Tuning a nanobody against DinB

The target is the damage-inducible protein DinB from Bacteroidota, or possibly one domain of it.

Target sequence: MNKDYFLALADYNLWVSRIAASWLNELTDDQWNQVIPSSFDSVKQTTLHLVSAEKIWLDYWQLVPDPVFLITQFDGTKEDLIQIWLQTSVALKLFIESYPPEAYPQSVCFTWRGVNWQMAFWQTFAHFINHATYHRGQLVTLLRQVGFTKLSSTDLATYFRVHPSVETLLFPDL

Starting nanobody, numbered sequentially along the chain: QVQLVETGGGLVQPGGSLRLSCTASGFTVRDNAMTWYRQAPGKQRELVAVIFYIGDITNYTDSVRGRFTISRDNTKNMVYLQMNSLKPEDTAVYYCNVLGGSSWGQGTQVTVSS

Predicted starting complex, target first:
């Protein structure tokens, strides 16, 4: 499995987290807390789920014993949560840089609803990216519903257009 | 109660070295990814180094790679940051924490100036 694929998606995750953080930093407290029926009932709760999921997957990948879901312990401010989010996304990218490709097909153990599960690392990484994209789509919708309109693209294709890699071009020197 | 005490900062000339220490209490350094952050005046706190739980793998942001080294002493519940070839842009308050932690120490000031 190509490590450059995993690195690109980890970098995308950091890029898009910075964009979303810039939006959240401009929200009023009312917009942040407004209750809107969804998978999670506010911009705040949706963000908390995104950050909590990102942190727990990083903990599973690095085999932290008895990892704790951030949402069960978090009592900070919006600013605290955004800082944790960006720091976690940087650490996640640094982890993927260090994670050997030989480990990609190897099992990652995690707990879901009180049951222990195993999946290959590459499957859990794919799940993490997909899950973050799913809830970020919900986050964008909630932001519009609370009246925040200064949104920009979070498309993966947009990321690749503005971050082209010369090393991935098949254009050898003649 | 999570507590973090950073020490070892100071004034140093460009190209100099410092070794920062972090004493942790209220949690076990061995069981966690540990990080060093820095905050320059008017900027957000940024991660500069991480030591992961798995295999004590270390990594760094590009601005410090090759110059800084994170390590830990699990018997003393301590984390270190060896900073070499210091530059004026390394001037900041330095903090340690567990990755994702929300409890912060007072930090230690590092000033790189001729």
């Amino acid at each position: 499995m190509n490590k450059d694929y995993f690195l690109a998606l980890a970098d995308y995750n950091l890029w898009v987290s910075r964009i979303a953080a810039s939006w959240l930093n401009e929200l009023t407290d009312d917009q942040w807390n407004q209750v809107i029926p969804s998978s999670f009932d506010s911009v705040k709760q949706t963000t908390l789920h995104l950050v909590s999921a990102e942190k727990i997957w990083l903990d599973y990948w690095q085999l932290v014993p008895d990892p704790v879901f951030l949402i069960t312990q978090f009592d900070g401010t919006k600013e605290d949560l955004i800082q944790i989010w960006l720091q976690t996304s940087v650490a996640l990218k640094l982890f993927i840089e260090s994670y050997p490709p030989e480990a990609y097909p190897q099992s990652v153990c995690f707990t879901w609803r009180g049951v222990n599960w195993q999946m290959a690392f590459w499957q859990t990484f794919a799940h993490f990216i997909n899950h973050a994209t799913y809830h970020r789509g919900q986050l964008v919708t909630l932001l519009r519903q609370v009246g925040f309109t200064k949104l920009s693209s979070t498309d993966l294709a947009t990321y690749f257009r503005v971050h082209p890699s010369v090393e991935t071009l098949l254009f050898p020197d003649l | 109660q999570v507590q973090l005490v950073e020490t070892g900062g100071g004034l140093v000339q460009p190209g100099g070295s410092l070794r920062l220490s972090c004493t942790a209490s209220g949690f076990t350094v061995r069981d966690n990814a540990m990080t060093w952050y820095r905050q320059a005046p008017g900027k957000q706190r940024e991660l500069v180094a991480v030591i992961f739980y798995i295999g004590d793998i270390t990594n760094y942001t590009d601005s410090v790679r090759g110059r800084f080294t994170i390590s830990r002493d699990n018997t003393k519940n301590m984390v270190y940051l060896q900073m070499n070839s210091l530059k004026p842009e390394d001037t900041a308050v330095y903090y340690c924490n567990v990755l994702g932690g929300s409890s912060w120490g007072q930090g230690t000031q590092v000033t790189v100036s001729s």

Nothing here is measured in a lab: the structures are computed, and each effect is judged by how a prediction model rates the interface.

The first variant swaps the binder's Phe52 to Met in CDR2 and Leu99 to Ile in CDR3, and it ranks far worse than the starting design. Originally, Phe52 rests against the target's Leu94 and Phe95, while Leu99 lies against the target's Lys55, Leu58 and Ala91, with a hydrogen bond from its backbone to Lys55. The variant cannot be placed reliably on the target. Both replacements are hydrophobic, so shape may matter at one or both sites. The starting design remains the current lead.

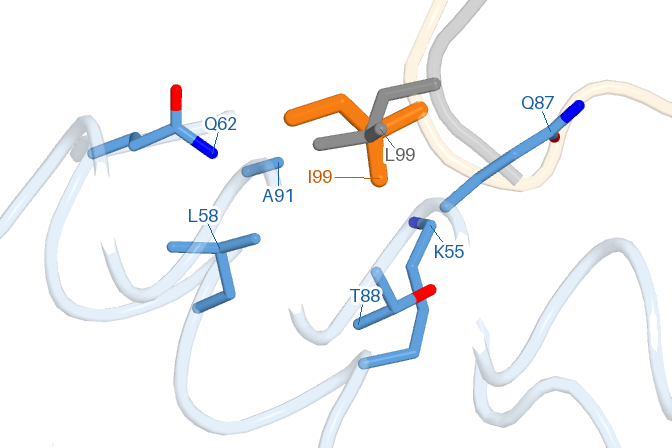
Leu99 to Ile, with the old side chain in gray, the new one in orange, and target residues including Lys55, Leu58 and Ala91 in blue. Each close-up shows one of several predicted models, with close polar atoms joined by dashes; the description keeps to bonds found in a majority of the models.

Swapping Asn32 to Arg in the binder's CDR1 brings a large predicted loss. Asn32 has no consistent contact with the target, yet with a long, positively charged arginine there, no dependable binding arrangement emerges. The contacts do not explain this result.

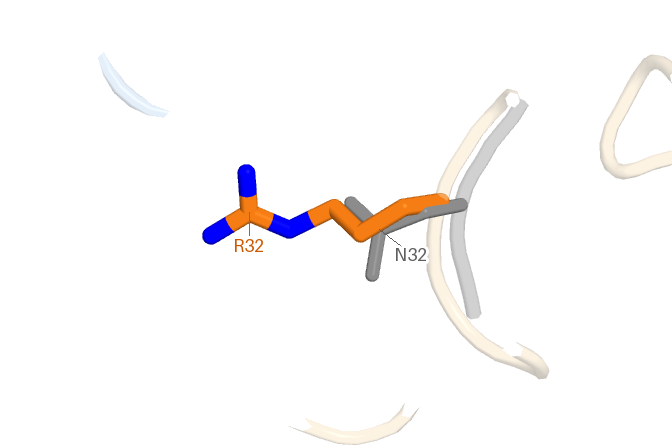
Asn32 to Arg, with no target residue near enough to be drawn.

The next variant pairs Ile57 to Asn in CDR2 with Leu99 to Gln, and is predicted to destabilize the complex greatly. In the current lead, Ile57 only grazes the target's Ser98, whereas Leu99 sits among the target's Lys55, Leu58 and Ala91. A polar amide may be a poor match for that largely hydrocarbon patch, but the variant's placement is uncertain and either swap could be responsible.

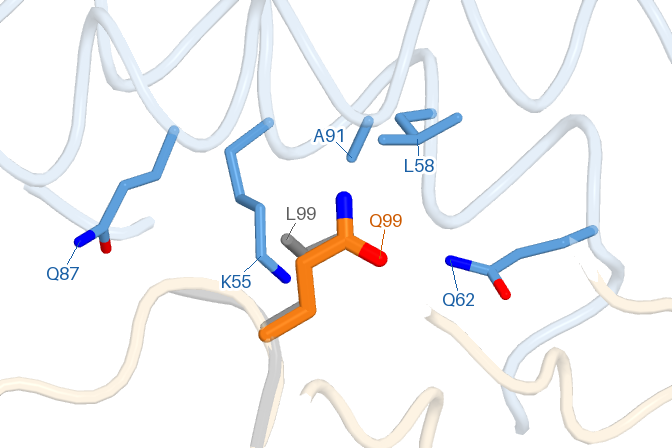
Leu99 to Gln, overlaid on the earlier design's pose beside the target's Lys55, Leu58 and Ala91.

Changing the binder's Tyr53 to Ile, in CDR2, gives a large predicted gain. The tyrosine spreads over the target's loop residues Leu63, Val64 and Pro65, and its backbone hydrogen bonds to Gln62. Isoleucine keeps only the Val64 contact, but the binder's Ile54 now reaches the target's Phe95, and its Ile57 settles against Ser98. A smaller side chain may let the rest of CDR2 fit more closely. This variant becomes the current lead.

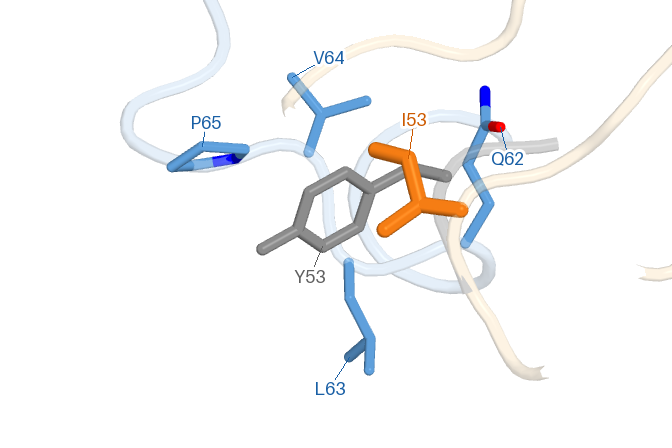
Tyr53 to Ile beside the target's Gln62, Leu63, Val64 and Pro65.

With Phe52 to Ser and Ile57 to Thr, both in CDR2, the binder ranks far worse than the current lead. Before the swaps, the Phe52 ring touches the target's Gln62, Leu94 and Phe95, and Ile57 meets its Ser98. Afterward, the prediction finds no convincing complex. Serine is too small and polar to replace an aromatic ring, which is a plausible cause, though Thr57 may contribute.

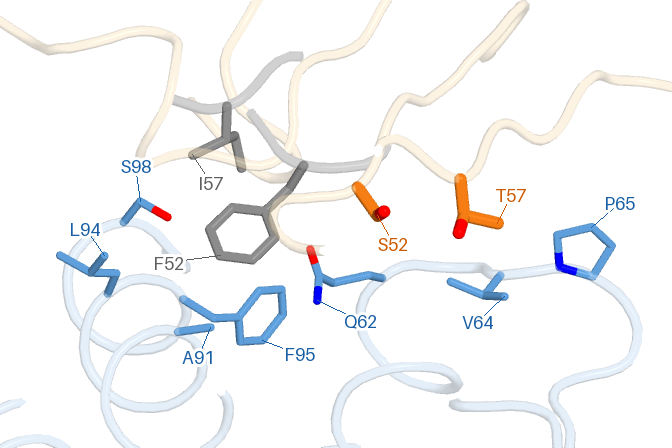
Phe52 to Ser and Ile57 to Thr, with the target's Gln62, Leu94, Phe95 and Ser98.

Val50 to Leu, at the start of the binder's CDR2, is predicted to destabilize the complex substantially. Valine touches Leu94 on a target helix, and leucine reaches both Leu94 and Ala91. Meanwhile, the binder's Ile54 loses its contact with the target's Phe95. The longer side chain may act as a wedge, adding a local contact at the expense of the fit nearby.

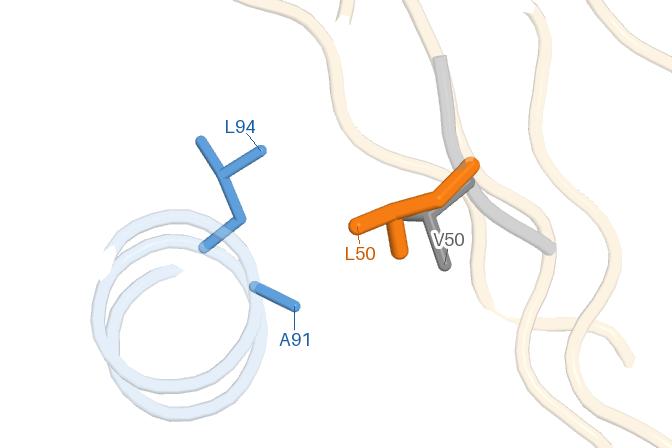
Val50 to Leu next to the target's Ala91 and Leu94.

Swapping the binder's Ile54 to Pro in CDR2 produces a large predicted loss. Isoleucine contacts the target's Gln62, Leu63 and Phe95, while proline retains only Gln62, and the binder's Ile57 also slips off the target's Ser98. Proline has a short reach and restricts the backbone, so it probably both leaves hydrophobic surface uncovered and alters the loop.

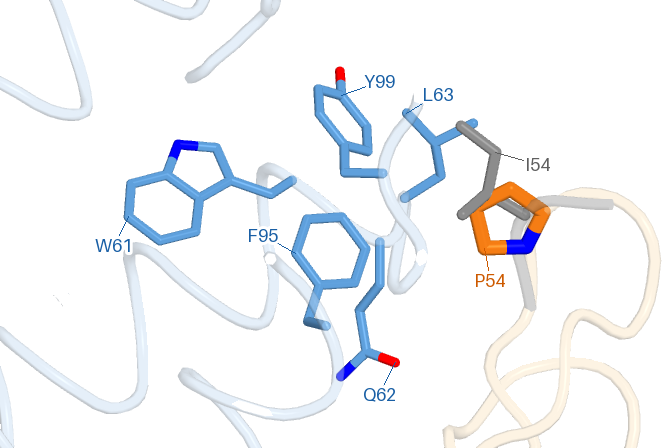
Ile54 to Pro among the target's Gln62, Leu63 and Phe95.

A variant combining Ile54 to Leu with Ser102 to Ile in CDR3 ranks better. Leu54 keeps the contacts with the target's Gln62, Leu63 and Phe95, adds Tyr99, and forms a hydrogen bond between its own backbone and that of Gln62. The binder's Ile53 also gains a backbone hydrogen bond to Gln62. Where Ser102 had no regular partner, Ile102 leans on the target's Asp80 and Ile84. These additions appear to outweigh two lost contacts, from the binder's Ile57 to the target's Ser98 and from its Leu99 to Leu58. Neither swap can be credited alone, and both pass into the current lead.

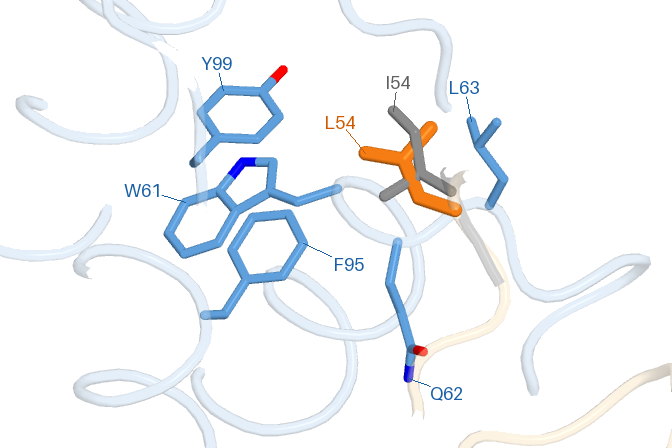
Ile54 to Leu, with the target's Gln62, Leu63, Phe95 and Tyr99.

Two neighboring CDR3 swaps, Leu99 to Phe and Gly100 to Arg, leave the binder ranking far worse. In the current lead, Leu99 touches the target's Ala91, and Gly100 just brushes its Lys55 and Ile84. The variant has no trustworthy position on the target. Added bulk, a positive charge near Lys55 or the loss of glycine's flexibility could each play a part.

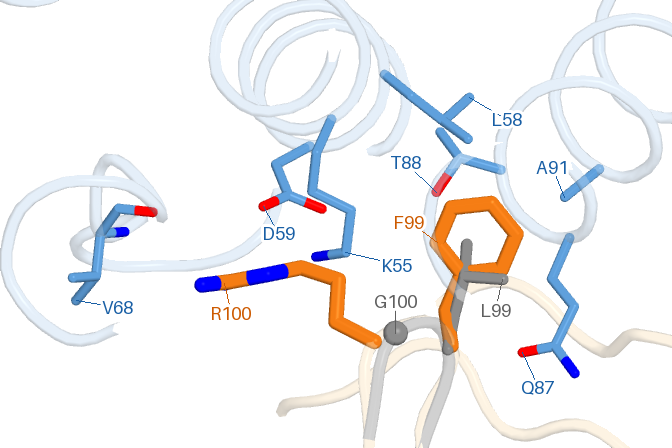
Leu99 to Phe and Gly100 to Arg, overlaid on the earlier design's pose near the target's Lys55, Leu58 and Ala91.

Changing the binder's Ile53 to Thr leaves the ranking about the same. Threonine preserves the backbone hydrogen bond to the target's Gln62 but gives up the contact with Val64. Elsewhere, the binder's Leu99 picks up a contact and a backbone hydrogen bond with the target's Lys55, which may compensate. Threonine also branches at its first side-chain carbon, as isoleucine does, and this beta branching may support a similar loop shape. The current lead keeps Ile53.

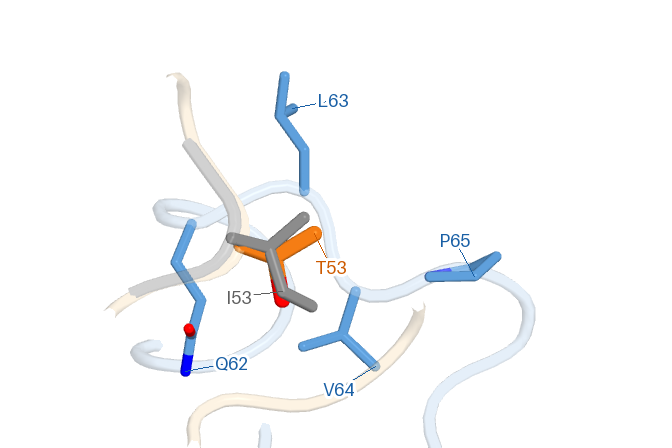
Ile53 to Thr alongside target residues Gln62 through Pro65.

At the same binder position, Ile53 to Val is predicted to stabilize the complex. Valine holds on to the backbone hydrogen bond with the target's Gln62 and the contact with Val64, and adds Leu63. The binder's Leu99 also comes against the target's Lys55. One carbon smaller but still branched and hydrophobic, valine seems to nestle more neatly into the target loop. Val53 joins the current lead.

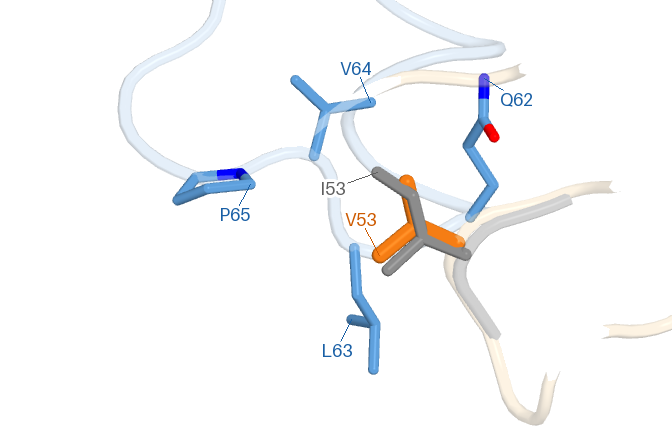
Ile53 to Val facing the target's Gln62, Leu63, Val64 and Pro65.

The variant with Val53 to His ranks worse. Histidine retains valine's contacts, reaches the target's Pro65 and adds a hydrogen bond to the backbone of its Leu63, so the contacts alone do not account for the loss. Tyrosine covered the same residues and also fared worse than a branched side chain, suggesting that a ring suits this position less well.

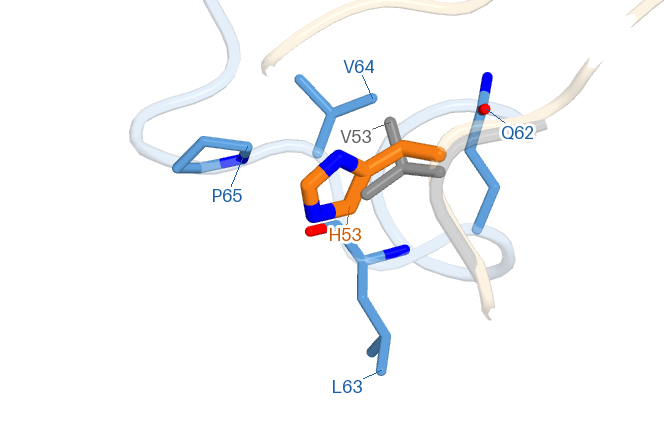
Val53 to His with the target's Gln62, Leu63, Val64 and Pro65.

Together, Val50 to Glu and Val53 to Phe cause a large predicted loss. The nanobody docks differently: Glu50 forms a salt bridge with the target's Lys55 in place of valine's contact with Leu94. Phe53 leaves the target's Gln62, Leu63 and Val64 for Gln87, which it touches and hydrogen bonds through its backbone. A charge at a hydrophobic site, a ring at a compact one, or both may make the earlier arrangement unfavorable.

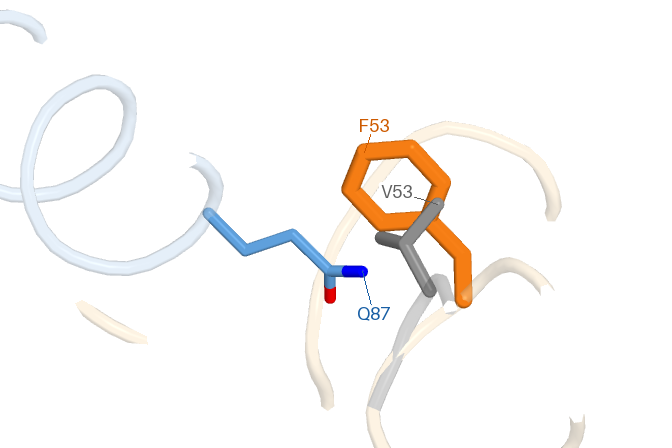
Val53 to Phe near the target's Gln87, with the old binder overlaid on the new pose.

Swapping Asp31 to Lys in CDR1 along with Leu54 to Ile makes essentially no difference to the ranking. The binder's residue 31 touches the target's Pro65 with either charge. Ile54 loses the target's Tyr99 but keeps Gln62, Leu63, Phe95 and the backbone hydrogen bond. This hints that Tyr99 is dispensable and that Ile102 mattered in the earlier paired gain, although no variant isolates it. The current lead is unchanged.

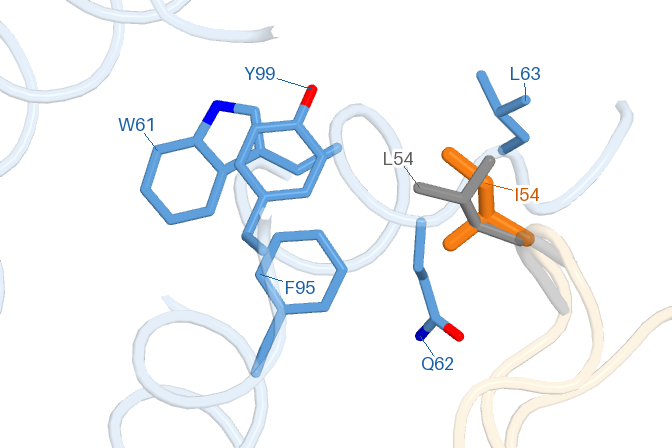
Leu54 to Ile beside the target's Gln62, Leu63, Phe95 and Tyr99.

Ala33 to Gly in CDR1, combined with Val53 to Ser, is predicted to destabilize the complex sharply. Ala33 only skims the target's Gln62, and glycine is similarly marginal beside Gln62 and Val64. Ser53 touches Gln62 and keeps its backbone hydrogen bond there, but loses the target's Leu63 and Val64. Less hydrophobic contact and floppier loops are possible causes, and a regained contact between the binder's Leu99 and the target's Leu58 does not make up the difference.

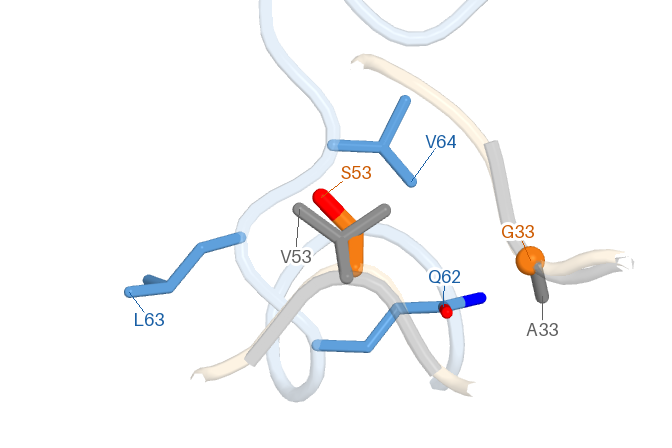
Val53 to Ser and Ala33 to Gly, with the target's Gln62, Leu63 and Val64.

A variant carrying Thr58 to Asn in CDR2 and Leu99 to Lys ranks far worse. In the current lead, Thr58 hardly meets the target's Ser98, while Leu99 lies against its Lys55 and Ala91 and makes a backbone hydrogen bond to Lys55. No reliable complex is predicted after the swaps. Placing a lysine beside the target's own lysine is the likelier problem, but Asn58 cannot be ruled out.

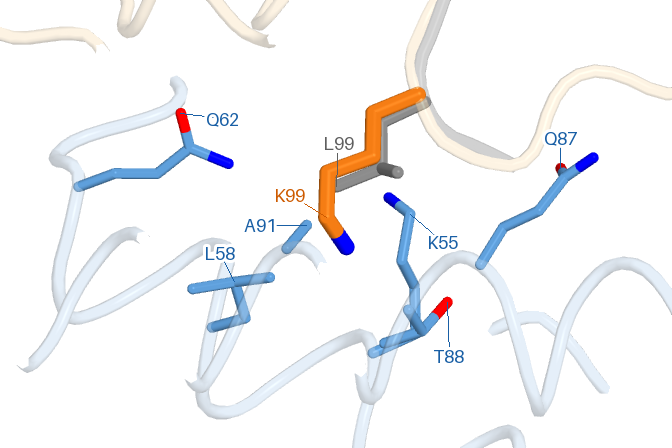
Leu99 to Lys, overlaid on the earlier design's pose by the target's Lys55, Leu58 and Ala91.

The best design overall carries Tyr53 to Val, Ile54 to Leu and Ser102 to Ile. It ranks far better than the start, and its interface is predicted with confidence.

Final nanobody: QVQLVETGGGLVQPGGSLRLSCTASGFTVRDNAMTWYRQAPGKQRELVAVIFVLGDITNYTDSVRGRFTISRDNTKNMVYLQMNSLKPEDTAVYYCNVLGGISWGQGTQVTVSS

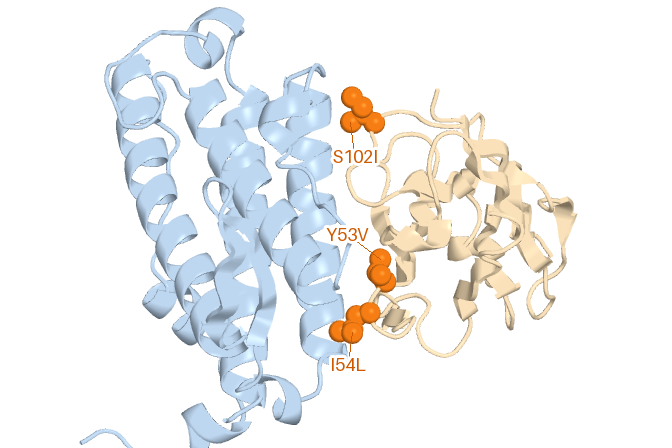
The whole final complex, with the target in pale blue, the binder in pale orange and the side chains that differ from the start as orange spheres.

Against DinB, the predictions favor a closely fitted, hydrophobic CDR2 spanning the target's Gln62 to Val64 stretch and the helix bearing Leu94 and Phe95. In the binder, that means a small valine at 50, a compact beta-branched residue at 53, preferably valine, and leucine or isoleucine at 54, with backbone hydrogen bonds to the target's Gln62. They also favor keeping Phe52 and Leu99, since every variant altering either ranks far worse, though always alongside another swap. Ile102 extends the modelled interface to the target's Asp80 and Ile84.

Several supporting contacts go untested: the binder's Tyr37 with the target's Gln87, Leu47 with Val90, Asn59 with Leu94, Glu97 and Ser98, and Arg65 in a salt bridge with Glu97. The predictions disfavor a binder with arginine at 32, leucine at 50, a ring at 53 or proline at 54 and, less certainly, one with polar or charged residues at 50, 52 or 99. On this surface, they favor side chains of a fitting size and shape over those that simply touch more of the target.